Substitutions in a nanobody against a VapC family toxin

A helical glutamate, met by both hydrogen bonds and aromatic packing from the starting nanobody, marks the site on this target, a type II toxin-antitoxin system VapC family toxin from Thermoanaerobacterales. Every structure and outcome here is computed, and none is measured.

Target sequence: MLYKNYLLDTTAIIEVLRGNKSIKKLIERWLDEGNNIYYSTLSVYEVYSGMREGEEKGVKAFFEGFSCYNLTPPIAEQAGKWTIYYRKKGITISGFDALIGATAYLNKCMLVTANVKLFPMLEETQIYKH

Starting binder: DVQLVESGGGLVQPGGSLRLSCAASGRISIFDPLGWFRQAPGKAREFVVAISRGGTTFDAVSLEGRFTISRDNAKNTVYLQINSLRPEDTAVYYCASIASQLRGEDITASSVEYWGQGTLVTVSS

Predicted complex (target, then binder):
């Protein structure tokens, strides 16, 4: 059985942490189907930097449930090349979004995001809007 | 359909120890910790302790470290070790599947998705 790899961007993770039942059920369905769920070290940074006092245990519990893709030199190189390419087309991509997009691309993940327009470097078949 | 079945309750003397078990069956959300509430005679159910699938524990602030929770994911079973038992620990202990919370202090009976039937712990005076 072929499986898919899903990379949760920060927006998807925040919705889970806020208790959004629809995204929780979606992730559970993907796992039931034999798929893999990942997050990026960049999302770890964003979630921890934005959490409120007393929330660390819940945040830790979430990240313990899934596997992490680290930021690597090839990912950073790809993100940098995309930043230049799109800038020449008049499109500004934040460094954060370029790095997340590169993480998904190089690890052959479906990117799970609320903000599809932030990832013009990915094909529609590589993005799941939540 | 989720079922939570508790066992291990009974009569113990003050200062003793007891180990409760809760076997879970059915589809429990991977995001929801499993844990324990208790209800002493004439009182509301109160949160005791919970553990996430990955091992993160959420404790009620008043436990004094006498309650230890553990989890065997292969058996889908959680355990509650209660040490230094006191008469005020006399209660029905309920296993619970708890909608995930960021802070343990936010966990109340209204957070519970599924309840077990309970197991009675009596600490003789």
């Amino acid at each position: 059985m072929l499986y898919k790899n899903y990379l949760l961007d920060t927006t998807a993770i925040i919705e889970v942490l806020r208790g959004n039942k629809s995204i929780k059920k979606l992730i559970e369905r993907w796992l039931d189907e034999g798929n893999n769920i990942y997050y990026s070290t960049l999302s770890v940074y964003e979630v921890y930097s934005g959490m409120r006092e007393g929330e660390e245990k819940g945040v830790k519990a979430f990240f313990e449930g899934f596997s992490c893709y680290n930021l690597t030199p090839p990912i950073a190189e790809q993100a940098g090349k995309w930043t230049i390419y799109y800038r020449k087309k008049g499109i500004t991509i934040s460094g954060f979004d370029a790095l997340i997009g590169a993480t998904a691309y190089l690890n052959k993940c479906m990117l799970v995001t609320a903000n599809v327009k932030l990832f013009p470097m990915l094909e529609e078949t590589q993005i799941y809007k939540h | 359909d989720v079922q939570l079945v508790e066992s291990g309750g009974g009569l113990v003397q003050p200062g003793g120890s007891l180990r409760l078990s809760c076997a879970a069956s059915g589809r429990i959300s991977i995001f929801d910790p499993l844990g324990w509430f208790r209800q002493a005679p004439g009182k509301a159910r109160e949160f005791v302790v919970a553990i996430s699938r990955g091992g993160t524990t959420f404790d009620a602030v008043s436990l004094e470290g006498r309650f230890t929770i553990s989890r065997d994911n292969a058996k889908n079973t959680v355990y509650l070790q209660i040490n230094s038992l006191r008469p005020e620990d006399t209660a029905v202990y309920y296993c619970a599947s708890i909608a995930s919370q960021l802070r343990g202090e936010d966990i109340t009976a209204s957070s519970v998705e599924y309840w077990g039937q309970g197991t009675l712990v009596t600490v003789s005076s």

Numbering is sequential along each chain, without an antibody scheme. The glutamate is target E28, contacted by binder S29, I30 and F31 in CDR1. CDR2 lies against target K57, A61 and E64, while CDR3 reaches target L17 and E55. Each round makes substitutions in the reference, the best binder so far.

Q: Round 1 changes R to G at position 53 and G to S at 54 in CDR2, with D to A at 106 and S to E at 110 in CDR3. What happens?

A: The variant is far inferior by the score, with no reliable pose. Of the original residues, only binder G54 even grazes the target, at E64, so direct contacts do not explain the loss.

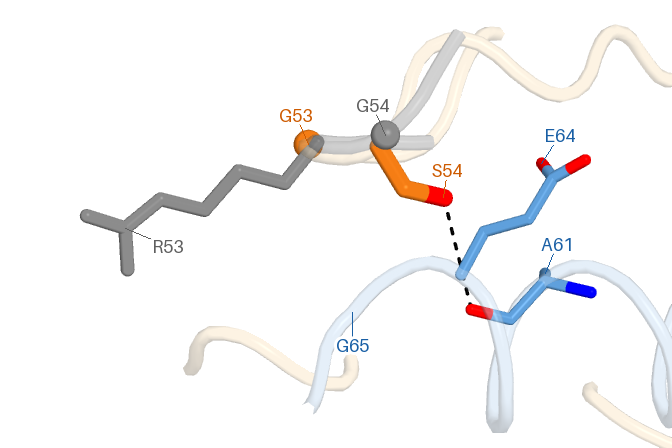
G to S at 54 and R to G at 53 appear with old side chains gray, new ones orange and target A61, E64 and G65 blue. In every panel, a dashed line is a polar contact in that particular model; only those that persist from model to model count as bonds in the text.

Q: Round 2 changes D to L at position 32 in CDR1, with G to P at 54 and G to R at 55 in CDR2. How does it fare?

A: The modelled interface deteriorates sharply, and placement becomes uncertain. Binder D32 has no stable contact, and both glycines only brush target E64. Their flexibility may matter to the loop, but no substitution is isolated.

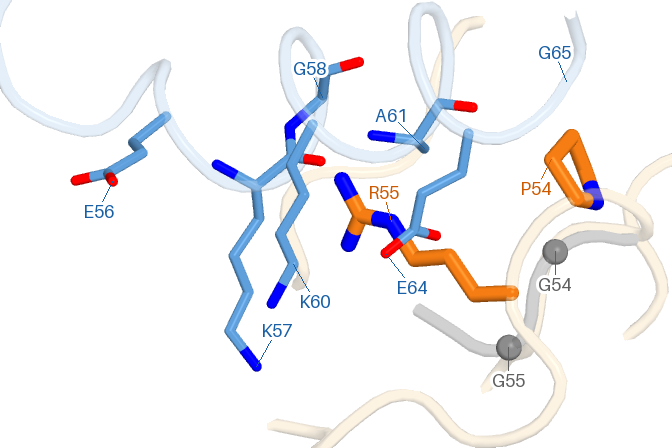
G to P at 54 and G to R at 55 are overlaid on the reference pose near target K57, A61 and E64.

Q: Round 3 changes R to G at position 103 in CDR3. What follows?

A: The result is computed to be about neutral, so the reference stays. Packing against target G54 and E55 gives way to a backbone hydrogen bond with that glycine. Binder D32 gains a salt bridge to target K24, while binder L102 loses its backbone bond to target G58. These changes plausibly cancel.

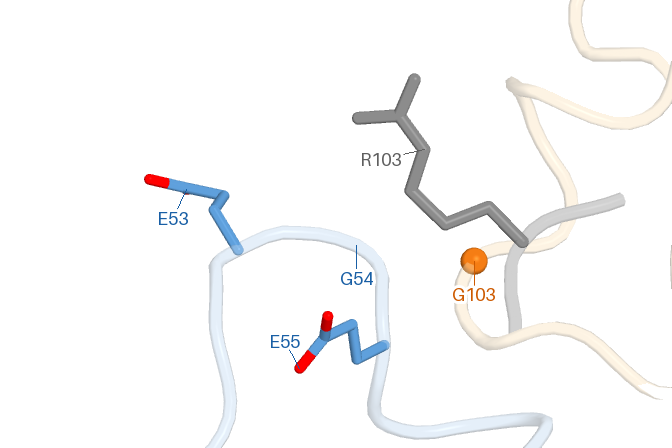
R to G at 103 is shown beside target E53, G54 and E55.

Q: Round 4 spans all three loops: F to T at position 31, S to L at 52 and S to N at 100. What results?

A: The set is computed to be highly unfavorable, leaving no dependable pose. Binder F31 nestles among target V16, K24, I27, E28, F62 and F66, a largely hydrophobic patch that threonine probably cannot fill. However, binder S100's hydrogen bond to target K24 and S52's light contact with target A61 and E64 are also at stake.

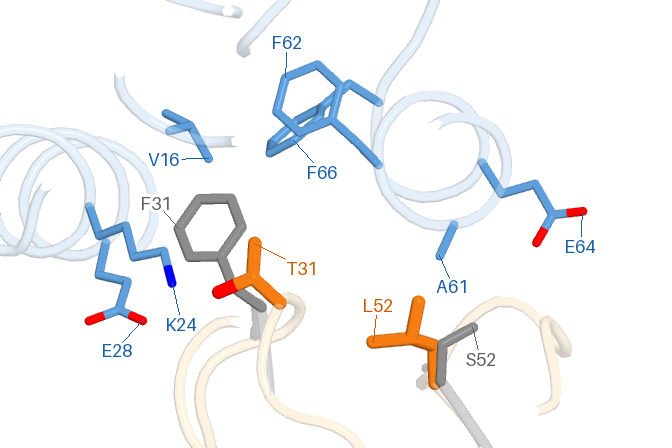
F to T at 31 and S to L at 52 are overlaid on the reference pose near target V16, A61, F62 and F66.

Q: Round 5 changes S to G at position 29, F to Y at 31, F to N at 58 in CDR2 and L to I at 102 in CDR3. How does it compare?

A: By the score it is greatly inferior, and its pose is unresolved. Glycine lacks binder S29's hydroxyl for bonding to target E28, and tyrosine may bury a polar group. Binder F58's packing on target K57 and G58 could also suffer, as could L102's on target L17, E55 and G58.

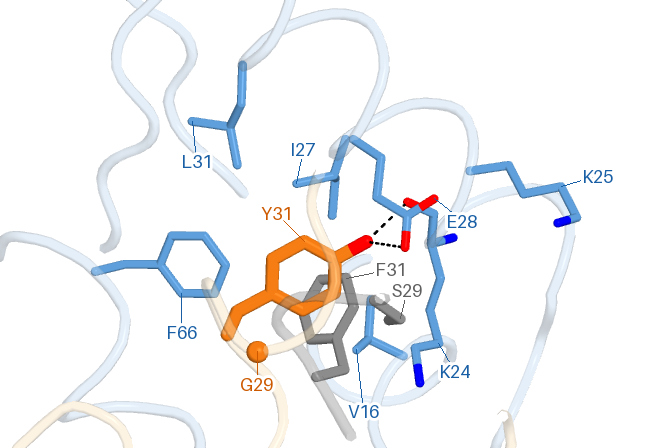
F to Y at 31 and S to G at 29 appear with target K24, I27, E28 and F66.

Q: What comes of round 6, with F to S at position 31, F to S at 58 and L to V at 102?

A: The modelled interface deteriorates severely, with no trustworthy placement. Each loop has a packing side chain shortened, so lost hydrophobic surface is a likely cause, though individual shares are unknown.

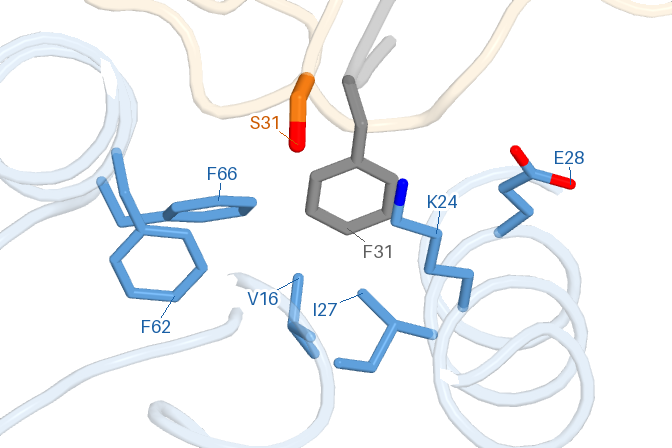
F to S at 31 is shown among target V16, I27, F62 and F66.

Q: What comes of round 7, with S to A at position 52, S to Y at 100 and L to Y at 102?

A: This variant is superior by the score and becomes the reference. Binder A52 grazes target A61, Y100 trades the hydrogen bond to target K24 for glancing contacts, and Y102 keeps only the packing on target L17. Binder R103 loses its packing, while T56 adds a backbone hydrogen bond to target E64. These mostly thinner contacts do not readily explain the gain.

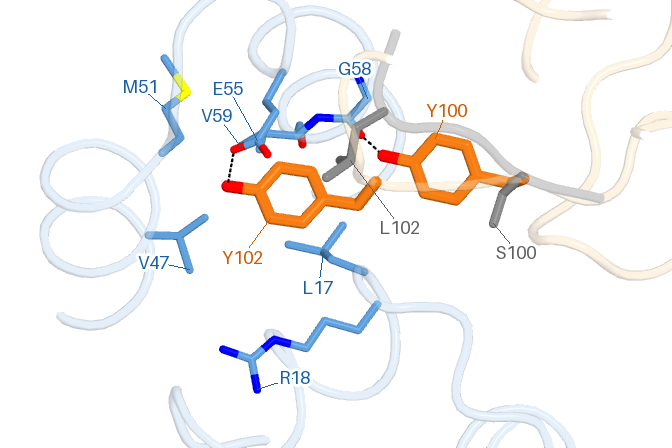
L to Y at 102 and S to Y at 100 appear with target L17, R18, E55 and G58.

Q: Round 8 changes G to N at position 55, T to Q at 57 and Y to S at 100. What is the effect?

A: It is computed to be very unfavorable, and the pose is uncertain. Binder G55 and Y100 touch the target only lightly, whereas T57 makes a backbone hydrogen bond to target K57. Since the starting design accommodates S100, a disturbed CDR2 seems plausible.

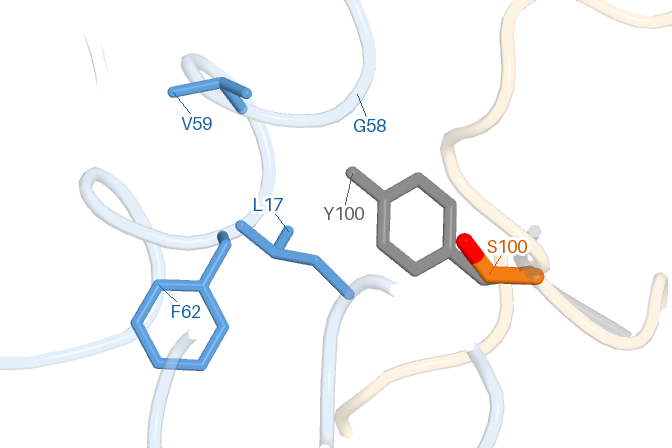
Y to S at 100 is shown near target L17, G58, V59 and F62.

Q: Round 9 changes only T to L at position 56 in CDR2. What happens?

A: The modelled interface deteriorates greatly, leaving no credible pose. Binder T56 rests against target K57 and A61 and hydrogen-bonds to target E64. Leucine is bulkier and has no hydroxyl, and either difference could matter.

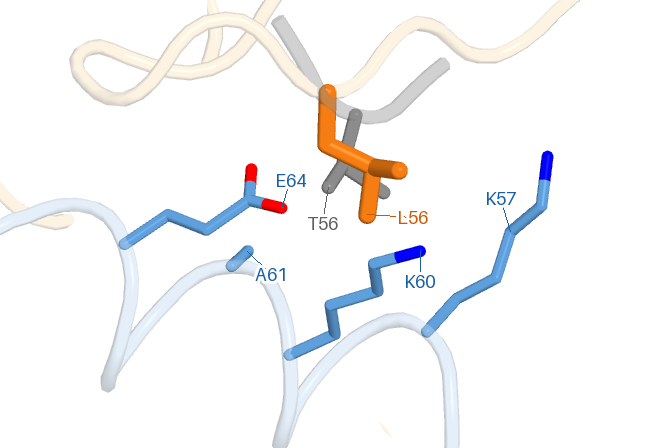
T to L at 56 is shown with target K57, K60, A61 and E64.

Q: And round 10, with T to Q at position 56?

A: This too is far inferior by the score and cannot be placed reliably. Glutamine can form hydrogen bonds, so polarity alone seems insufficient. Threonine's compact shape probably suits the space beside target A61 and E64.

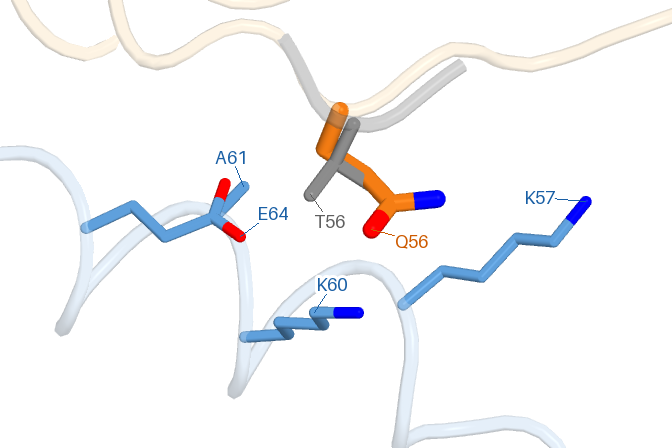
T to Q at 56 is shown with target K57, K60, A61 and E64.

Q: Round 11 changes I to T at position 30 in CDR1, with G to A at 54, G to T at 55 and D to Y at 59 in CDR2. How does it fare?

A: The combination is computed to be strongly unfavorable, without a settled pose. Binder I30 lies against target L31 and F66, which may suit threonine poorly. Binder D59 has no lasting contact, but replacing the glycines beside target E64 could also contribute.

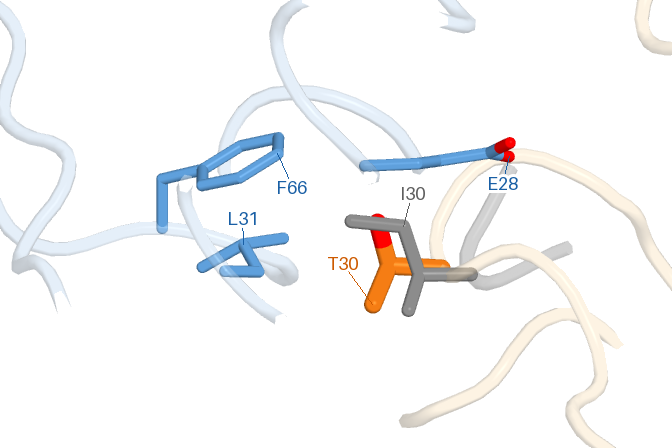
I to T at 30 appears beside target E28, L31 and F66.

Q: Round 12 changes P to L at position 33 in CDR1, with A to P at 99, E to D at 105 and S to E at 111 in CDR3. How does it fare?

A: The modelled interface improves, and all four substitutions carry forward. None of the old residues holds a steady contact. Now binder D105 packs against target K57 and forms a salt bridge with it, P99 grazes target K24, and L33 and E111 remain unengaged. Binder Y100 gains packing on target A61 and F62, and Q101 on target L17. CDR3 may be better seated, though no single substitution can be credited.

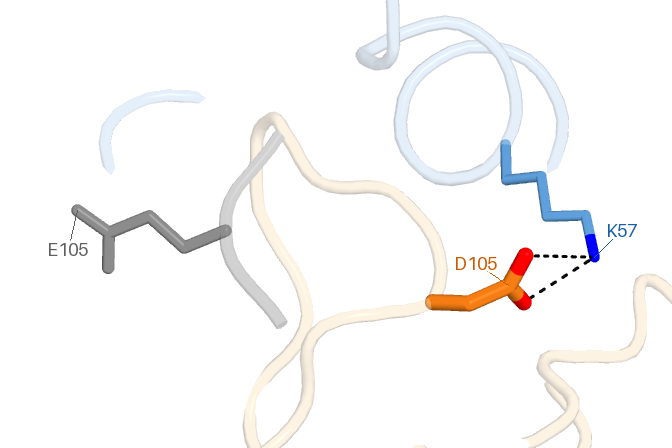
E to D at 105 appears beside target K57, with the old binder overlaid on the new pose.

Q: Round 13 changes R to N at position 27 in CDR1, T to D at 56, F to G at 58 and Y to K at 102. What results?

A: The variant is markedly inferior by the score, its placement doubtful. Binder R27's salt bridge to target D32 and F58's packing on target K57 are put at risk, along with Y102's packing on target L17, R18, E55 and V59. Aspartate at 56 may also repel target E64.

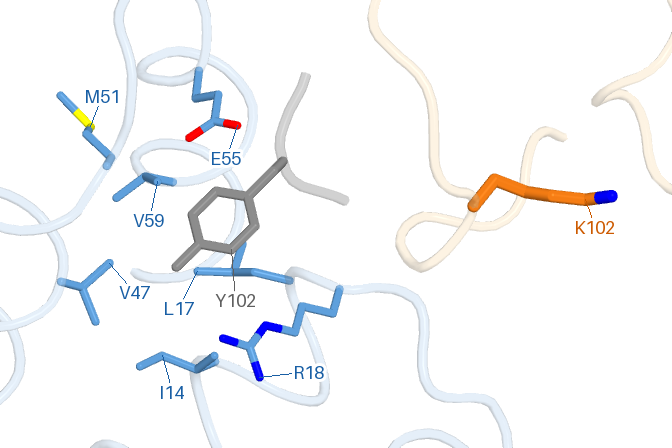
Y to K at 102 is overlaid on the reference pose near target L17, R18, E55 and V59.

Q: Round 14 changes Q to G at position 101 in CDR3. What follows?

A: The substitution is computed to be favorable and joins the reference. Packing on target L17 fades to light contact with target L17, G58 and V59. Binder Y100 loses a backbone hydrogen bond to target K24 but settles against target G58, and binder I30 gains packing on target E28. Glycine may give its neighbors room to fit.

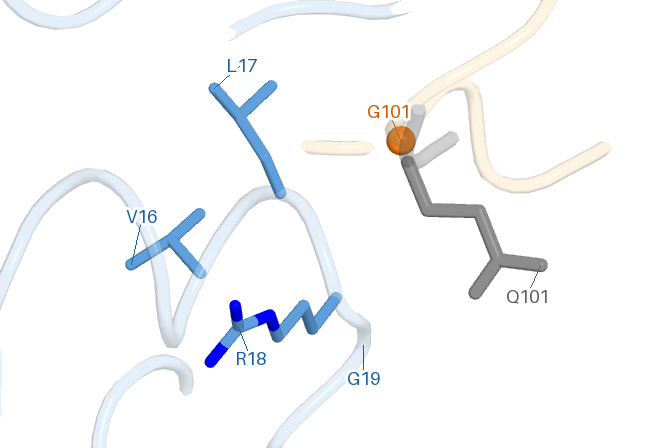
Q to G at 101 is shown near target V16, L17, R18 and G19.

Q: Round 15 changes Y to S at position 100, Y to L at 102 and D to E at 105. How does it compare?

A: It is inferior by the score, and the reference stands. Serine merely brushes target K24, giving up tyrosine's packing on target G58, A61 and F62. Leucine retains target L17 and E55 but loses R18 and V59. Glutamate keeps the salt bridge to target K57 without the packing. Reduced packing overall is the likely explanation.

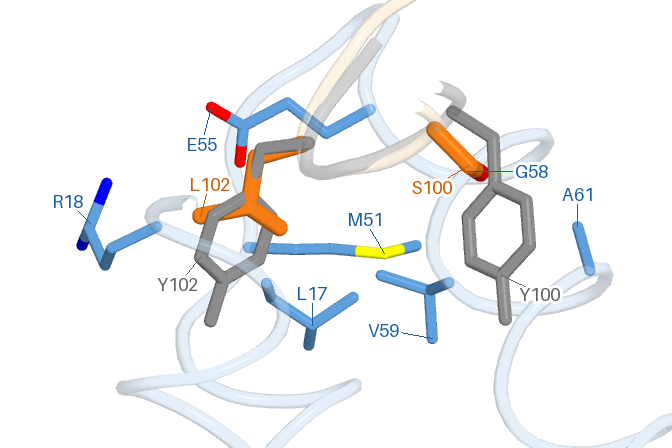
Y to L at 102 and Y to S at 100 appear with target L17, R18, V59 and A61.

The best design is that of round 14, far superior to the start by the score and with a confidently predicted interface. It carries L33, A52, P99, Y100, G101, Y102, D105 and E111.

Final binder: DVQLVESGGGLVQPGGSLRLSCAASGRISIFDLLGWFRQAPGKAREFVVAIARGGTTFDAVSLEGRFTISRDNAKNTVYLQINSLRPEDTAVYYCASIPYGYRGDDITASEVEYWGQGTLVTVSS

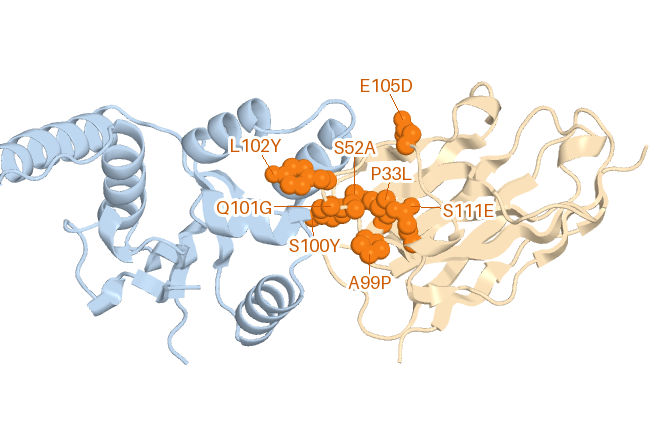
The final complex shows the target in pale blue and the binder in pale orange, with side chains that differ from the start as orange spheres.

The predictions favor hydrophobic binder residues at I30 and F31 against the patch around target F66, flanked by S29 hydrogen-bonding to target E28 and positive R27 pairing with target D32. In CDR2 they favor compact, hydroxyl-bearing T56 beside target E64 and aromatic F58 against target K57. In CDR3 they favor tyrosines at 100 and 102 with glycine between them, and a short acidic side chain at 105 facing target K57.

They argue against leucine or glutamine at binder position 56. Less certainly, because those substitutions come only in groups, they also argue against shrinking the aromatic residues or replacing the binder's glycines at 54 and 55.